Designing a minibinder against QsdR

The target is the QsdR TetR regulatory C-terminal domain-containing protein from Actinomycetes.

Target sequence: MRDLAGDLGVSRATLHRWVGSRDHLLSEILWAETSAVLDNVSYAGRGGDGIAEAIGAFVRTVNASEPFRAFLRREPERALRLLTTKASLVQSRTIEKVQALLSAEAAAGRLASPLPVADLAYLLVRVGESFIYTDAITGEEPNAEKALVAAKMLLRGR

Starting binder: LSPEERERIRRVVRDALERIVARQRAARGLPPDPEPNAEIADLSADQYLALFDDEPEQRLIASFGR

Predicted starting complex, target first:
């Protein structure tokens, strides 16, 4: 088990140098998928409504993935650490991506916010996460429609 | 895991390894490598599966990259 590098035909030191840890490799995989899903559901040109819909659609897509729900149930602490903390770059990159969406809509005059867009991006990501990880946090079933409603509330304050 | 799921894991993991290596090169001020890393490119799906020995983790990864 520990000698995976030998099984792969790659030196153990080389594999560890590339990746550092299995969690680092997993976090890069998780980021690529997070980015792809968000790109697939994001809309430009509709201001805050479009961004709220993207948040809701992202949460709906993630919650519909049984492999993701199974992973979260089996390893909730590892999943939360990798996906929502500074233990990896997934969280910060996700916030940056949402901030870019907000900035583009604001620059086009389709969005105004009393908060700096960086803070709004952070809040929107945390709102989405509230309805992704709900079962691991409170035991309640996660609900993507609540993520949409909450995102709309945050984005209404023109 | 089906043969299709194993091949998807291979592709997803390979792409992640390539991104990690590319970031390391950029941090060192090196230009992008114009060719894929041969050691990474030659790994089989079973060899990539050995990196992740937990079935829920493997199933998660296999669900990506559609």
């Amino acid at each position: 088990m520990r000698d995976l590098a030998g099984d792969l035909g790659v030196s153990r030191a080389t594999l560890h140098r590339w990746v550092g840890s299995r969690d680092h490799l997993l976090s890069e995989i998780l980021w690529a998928e997070t980015s792809a899903v968000l790109d697939n559901v994001s809309y430009a040109g509709r201001g805050g409504d479009g961004i709220a819909e993207a948040i809701g659609a992202f949460v709906r897509t993630v919650n519909a993935s049984e492999p993701f729900r199974a992973f979260l149930r089996r390893e909730p602490e590892r999943a939360l650490r990798l996906l929502t903390t500074k233990a990896s770059l997934v969280q910060s990159r996700t916030i940056e991506k949402v901030q870019a969406l907000l900035s583009a809509e604001a620059a086009a005059g389709r969005l105004a916010s009393p908060l700096p867009v960086a803070d709004l991006a952070y809040l929107l990501v945390r709102v989405g996460e509230s309805f992704i990880y709900t079962d691991a946090i409170t035991g309640e079933e996660p609900n993507a429609e609540k993520a949409l409603v909450a995102a709309k509330m945050l984005l209404r304050g023109r | 895991l089906s043969p299709e799921e194993r091949e998807r894991i291979r592709r997803v993991v390979r792409d992640a390894l390539e991104r990690i290596v590319a970031r390391q090169r950029a941090a060192r001020g090196l230009p992008p490598d114009p060719e894929p890393n041969a050691e990474i490119a030659d790994l089989s799906a079973d060899q990539y599966l050995a990196l992740f020995d937990d079935e829920p983790e493997q199933r998660l990864i296999a669900s990506f990259g559609r």

Every structure and binding outcome here is a computational prediction, not a measurement.

Candidate 1. Is it correct that the V12I, I20K, R23L, N37V variant outperforms the starting design? Result: Incorrect; it is predicted to bind far worse, and the start remains the incumbent. Binder Ile20 rests against target His24, Leu25 and Glu28, whereas lysine makes only glancing contact. Leucine cannot keep binder Arg23's salt bridge to target Glu28. Either loss could matter, but neither is tested alone.

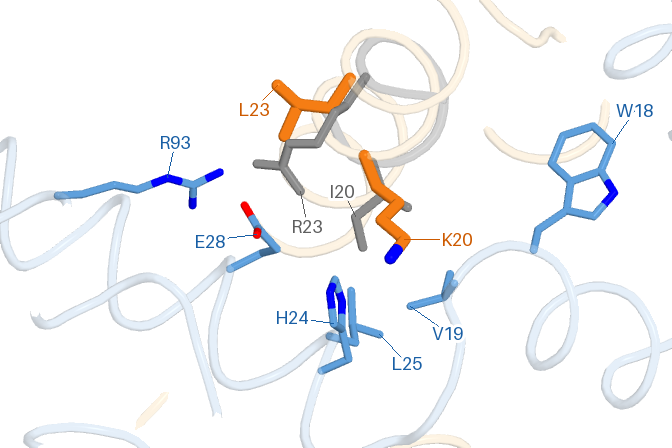
I20K and R23L near target His24, Leu25 and Glu28, with old side chains gray, new ones orange and target residues blue. Dashes in these pictures mark polar contacts in a single prediction; the text counts only contacts that most of the models share.

Candidate 2. Does F52V reduce binding? Result: No, predicted binding holds, and the incumbent stays. The binder's loop residue Phe52 lies against target Arg22, Leu25, Leu26 and Ile29, while the smaller valine makes no lasting contact. A new backbone hydrogen bond from binder Ala50 to target Arg22 may compensate.

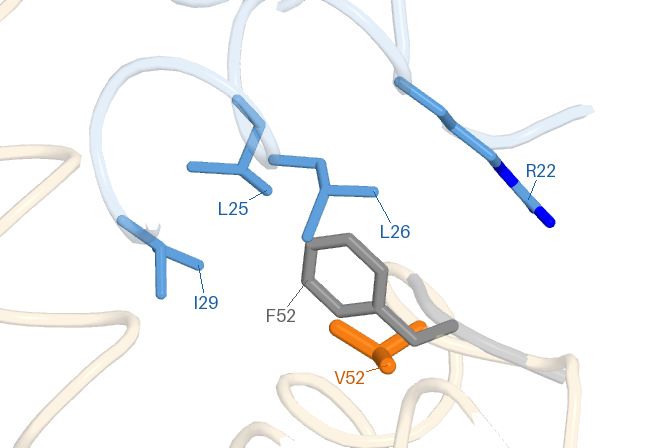
F52V with target Arg22, Leu25, Leu26 and Ile29.

Candidate 3. Evaluate L43E: better binder, worse binder, or equivalent? Result: A better binder in the prediction, and the new incumbent. Leu43, in the binder's second helix, only grazes target Leu8 and Val10; glutamate meets target Met1. The binder shifts, so its Ile20 and Arg25 replace its Glu39 and Ile40 against target Trp18. The benefit may come from this reseating.

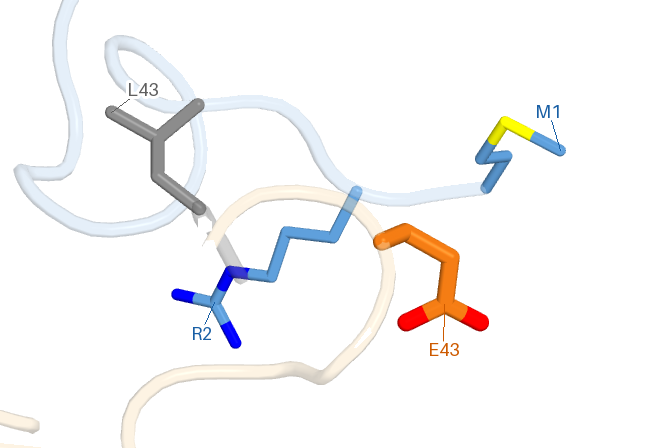
L43E with target Met1 and Arg2, the old binder overlaid on the new pose.

Candidate 4. Is it correct that A16L, R23K, Q24H and F64W together outperform the incumbent? Result: Incorrect; predicted binding is far worse, and the set is dropped. The variant cannot be placed reliably. Binder Ala16 and Phe64 both touch target Ile29, so enlarging them may crowd it, while lysine may alter binder Arg23's pairing with target Glu28. No single cause is isolated.

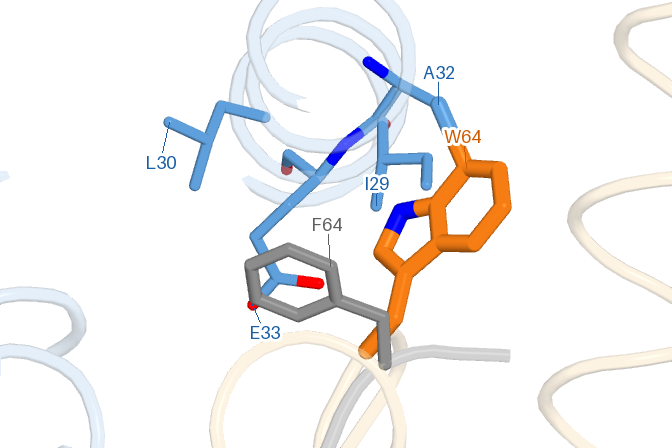
F64W with target Ile29, Leu30, Ala32 and Glu33.

Candidate 5. Does combining L17Q, Y48W, F52Y and S63L reduce binding? Result: Yes, the predicted drop is large, and the incumbent stays. No dependable binding arrangement emerges. Glutamine puts a polar group where binder Leu17 meets target Leu4, Leu8 and Leu25, and tryptophan lacks the hydroxyl of binder Tyr48, which hydrogen-bonds to target Asp7. These are only possible causes.

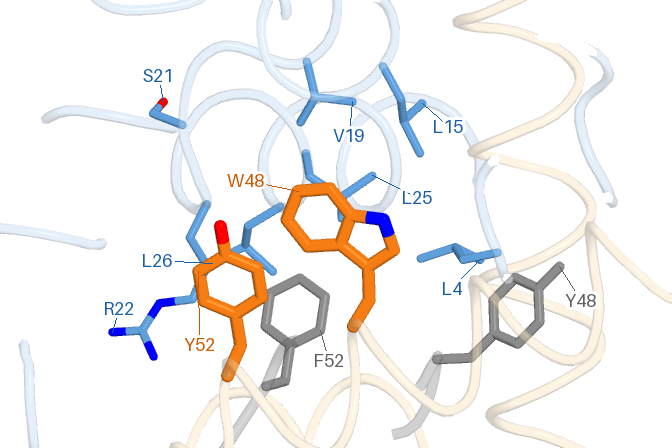
Y48W and F52Y near target Leu4, Leu15, Arg22 and Leu25, the variant overlaid on the earlier pose.

Candidate 6. Evaluate V13A, R14T, R19Q and L51A together: better, worse, or equivalent? Result: A worse binder as modelled, so none is kept. Binder Arg19 hydrogen-bonds to the backbone of target Glu28, a link glutamine loses. Binder position 51 gives up target Leu4 and instead contacts Arg22. Shortening all these side chains may thin the interface.

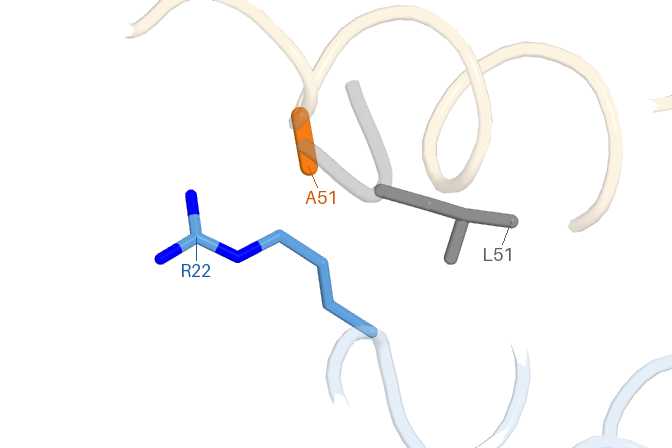
L51A with target Arg22, the old binder overlaid on the new pose.

Candidate 7. Is it correct that F64N outperforms the incumbent? Result: Incorrect; it is predicted to bind far worse and is discarded. Phe64, in the binder's third helix, covers target Ile29, Leu30 and Glu33. With asparagine, the binder's placement becomes uncertain, probably because a small polar amide cannot replace a ring on this largely hydrophobic patch.

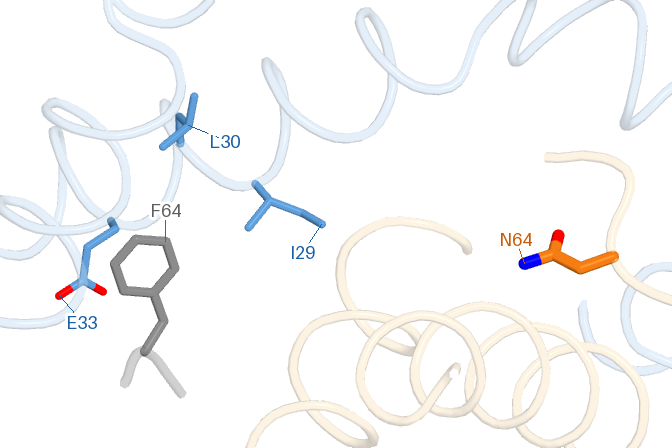
F64N with target Ile29, Leu30 and Glu33, the variant overlaid on the earlier pose.

Candidate 8. Does D54E reduce binding? Result: Yes, computed binding falls sharply, so aspartate stays. The binder's loop residue Asp54 sits near the similarly charged target Glu75. A longer acid might increase repulsion, but the variant has no reliable placement, and the contacts do not explain so large a loss.

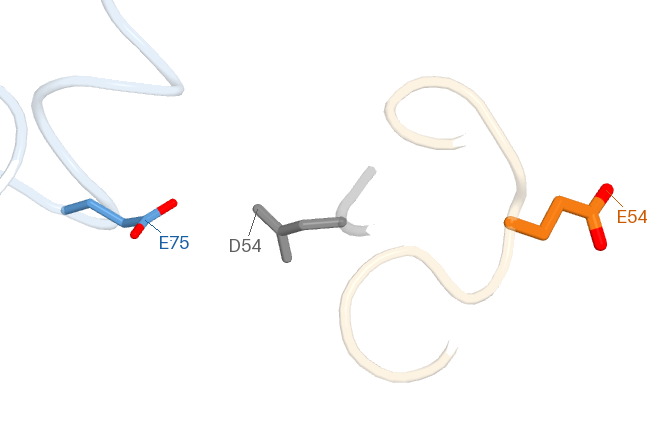
D54E with target Glu75, the variant overlaid on the earlier pose.

Candidate 9. Evaluate P36R: better, worse, or equivalent? Result: A better binder by prediction, and it becomes the incumbent. Binder Pro36 has no persistent target contact, and arginine merely brushes target Gly9. However, binder Ile40 gains contact with target Val10, binder Tyr48 meets target Leu15, and binder Gln47 hydrogen-bonds to target Arg12. Removing proline may let the second helix settle more favorably.

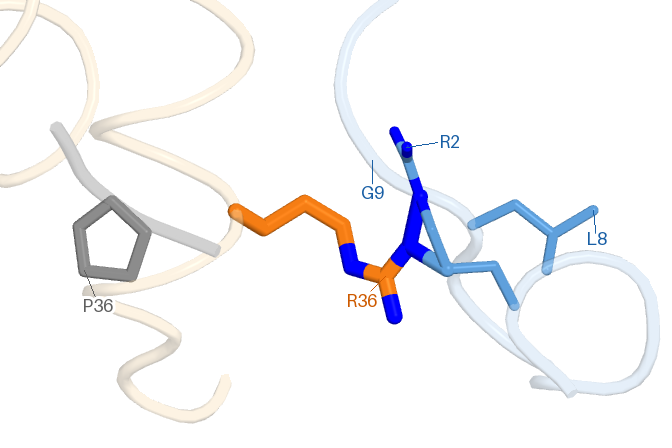
P36R with target Arg2, Leu8 and Gly9, the old binder overlaid on the new pose.

Candidate 10. Is it correct that E57I outperforms the incumbent? Result: Incorrect; predicted performance is on par, and it is not adopted. Glu57, in the binder's third helix, forms salt bridges with target Arg22 and Arg78. Isoleucine instead rests on target Leu26 and Phe71, while binder Asp54 switches from target Arg74 to Arg22. Hydrophobic contact seems to offset the lost charge pairing.

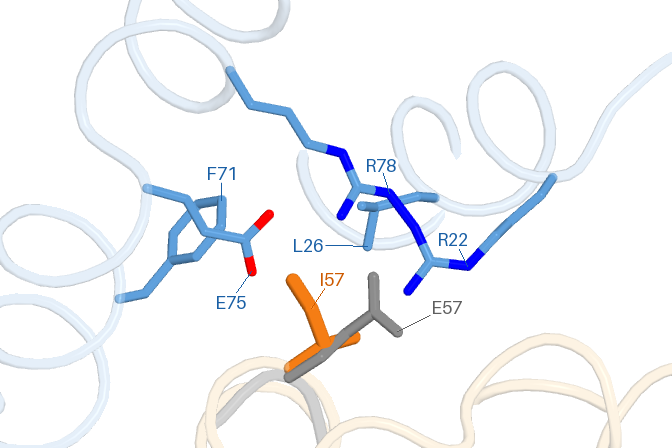
E57I with target Arg22, Leu26, Phe71, Glu75 and Arg78.

Candidate 11. Does Q24K reduce binding? Result: No, modelled binding holds, and the incumbent stays. Gln24, in the binder's first helix, leans on target Trp18, as does lysine, plausibly through its hydrocarbon stem. Binder Gln47 loses its hydrogen bond to target Arg12 without evident cost.

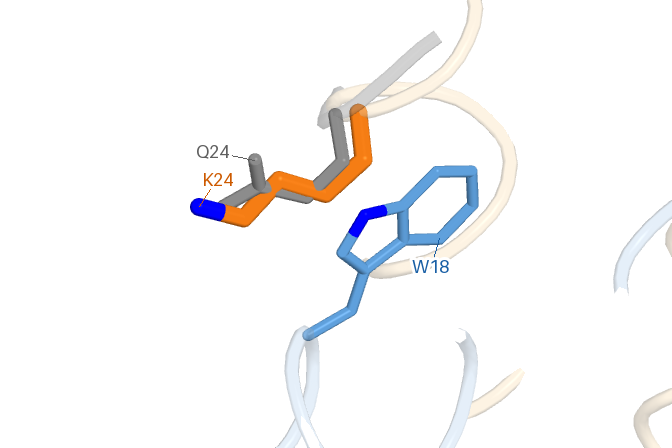
Q24K with target Trp18.

Candidate 12. Evaluate R19F: better, worse, or equivalent? Result: Equivalent in the prediction, so arginine stays. In this incumbent, binder Arg19 only skims target Glu28, Ile29 and Ala32. Phenylalanine settles against that glutamate, but a charged neighbor probably offers a nonpolar ring little reward.

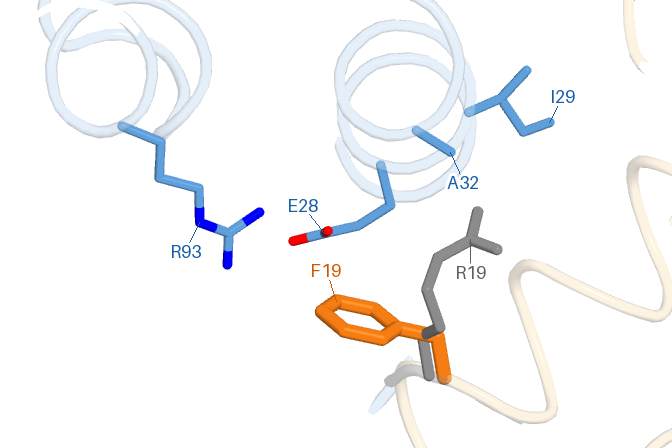
R19F with target Glu28, Ile29, Ala32 and Arg93.

Candidate 13. Is it correct that F64N, now alongside P36R, outperforms the incumbent? Result: Incorrect; predicted binding is again far worse, and phenylalanine stays. Asparagine leaves target Ile29, Leu30 and Glu33, and the binder moves. Its Phe52 loses target Leu25, Leu26 and Ile29, while its Arg8 and Ile9 reach target Glu66. This suggests binder Phe64 anchors the arrangement.

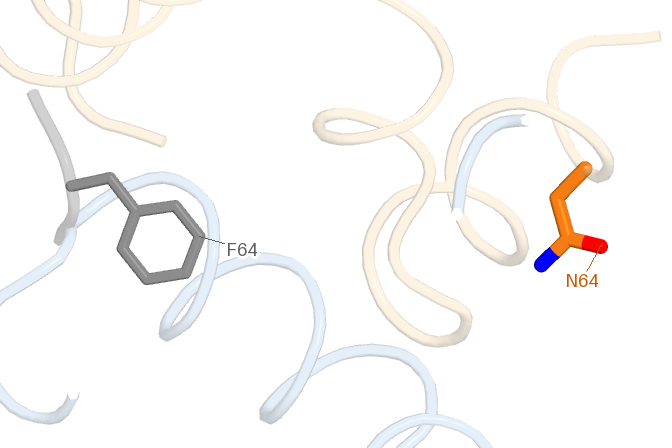
F64N, the old binder overlaid on the new pose, with no target residue close enough to draw.

Candidate 14. Does I61L reduce binding? Result: No, binding is expected to hold, and the incumbent stays. Binder Ile61 touches target Leu26 and Ile29; leucine keeps only the latter. Binder Gly65 gains a backbone hydrogen bond to target Glu33, which may balance the loss.

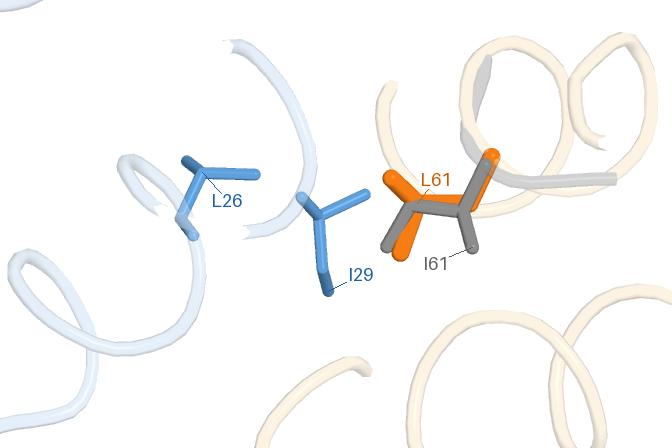
I61L with target Leu26 and Ile29.

Candidate 15. Evaluate Q24E: better, worse, or equivalent? Result: Equivalent as computed, and not carried forward. Glutamate keeps binder Gln24's contact with target Trp18, while binder Gln47 again releases target Arg12. Since lysine is also tolerated, charge appears unimportant here.

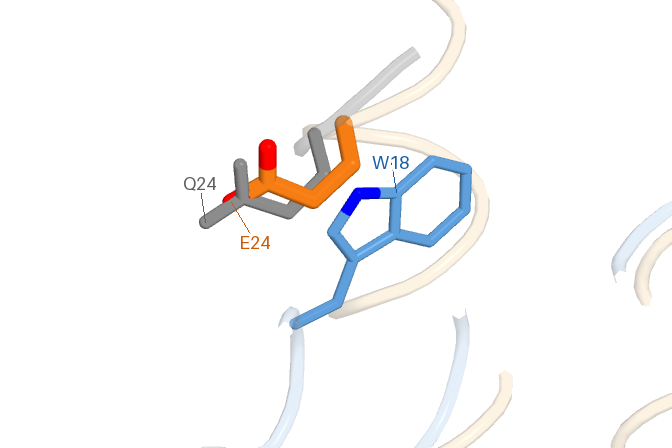
Q24E with target Trp18.

Candidate 16. Is it correct that the E7R, L51W, E57T, G65A variant outperforms the incumbent? Result: Correct; it is predicted to bind better and takes over. Binder Leu51 rests on target Arg22, whereas tryptophan spreads across target His16, Val19, Ser21, Arg22 and Leu25, with a backbone hydrogen bond to that arginine. Threonine gives up binder Glu57's salt bridges, but binder Asp54 now pairs with target Arg22, and binder Arg66 with target Glu33. Binder positions 7 and 65 make no lasting contact. The broad indole ring is a plausible contributor, though it is not tested alone.

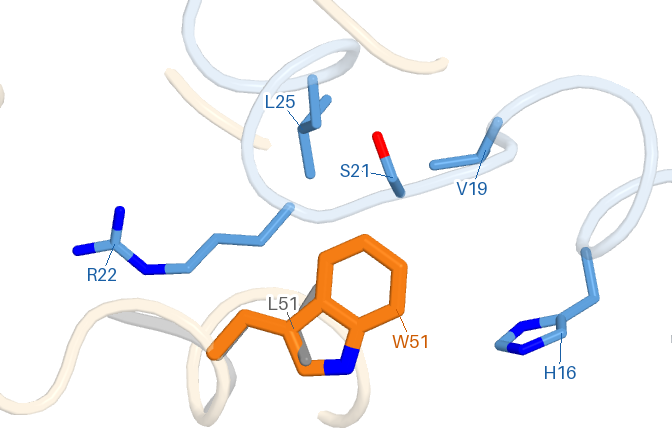
L51W with target His16, Val19, Ser21, Arg22 and Leu25.

Candidate 16 is the best design overall and is predicted to bind far better than the start. It carries E7R, P36R, L43E, L51W, E57T and G65A.

Final binder: LSPEERRRIRRVVRDALERIVARQRAARGLPPDPERNAEIADESADQYLAWFDDEPTQRLIASFAR

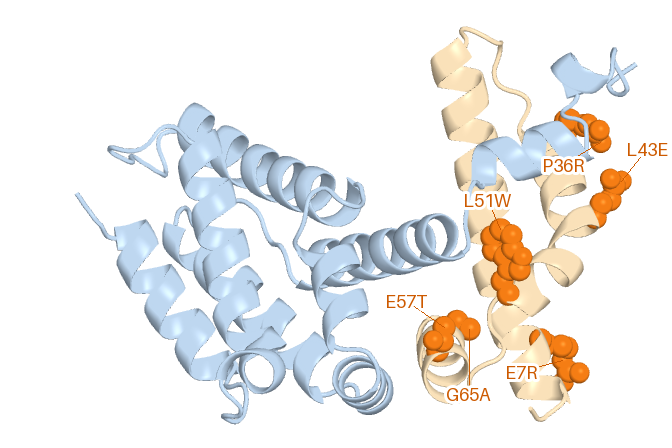
The final complex, with the target pale blue, the binder pale orange and side chains that differ from the start as orange spheres.

What does this target want? The predictions favor hydrophobic coverage around target Leu25, Leu26, Ile29 and Leu30. The clearest requirement is binder Phe64, supported by Val12, Ala16 and Ile61, with binder Leu60 against target Phe68 and Phe71. Binder Phe52 also sits there, although valine is tolerated in the starting design. The best model places aromatic binder Tyr48 and Trp51 around target His16 and Val19, and nonpolar binder Ile20 against target Trp18. Its salt bridges join binder Arg23, Asp54 and Arg66 to target Glu28, Arg22 and Glu33, respectively.

On the binder, the predictions also favor Arg36 and Glu43, apparently for how they seat the helices, while positions 19, 24, 57 and 61 allow some variation. They disfavor asparagine at 64 and glutamate at 54. Changes to Ala16, Leu17, Ile20, Arg23 and Tyr48 deserve caution, though their poor predicted outcomes come only from combined substitutions.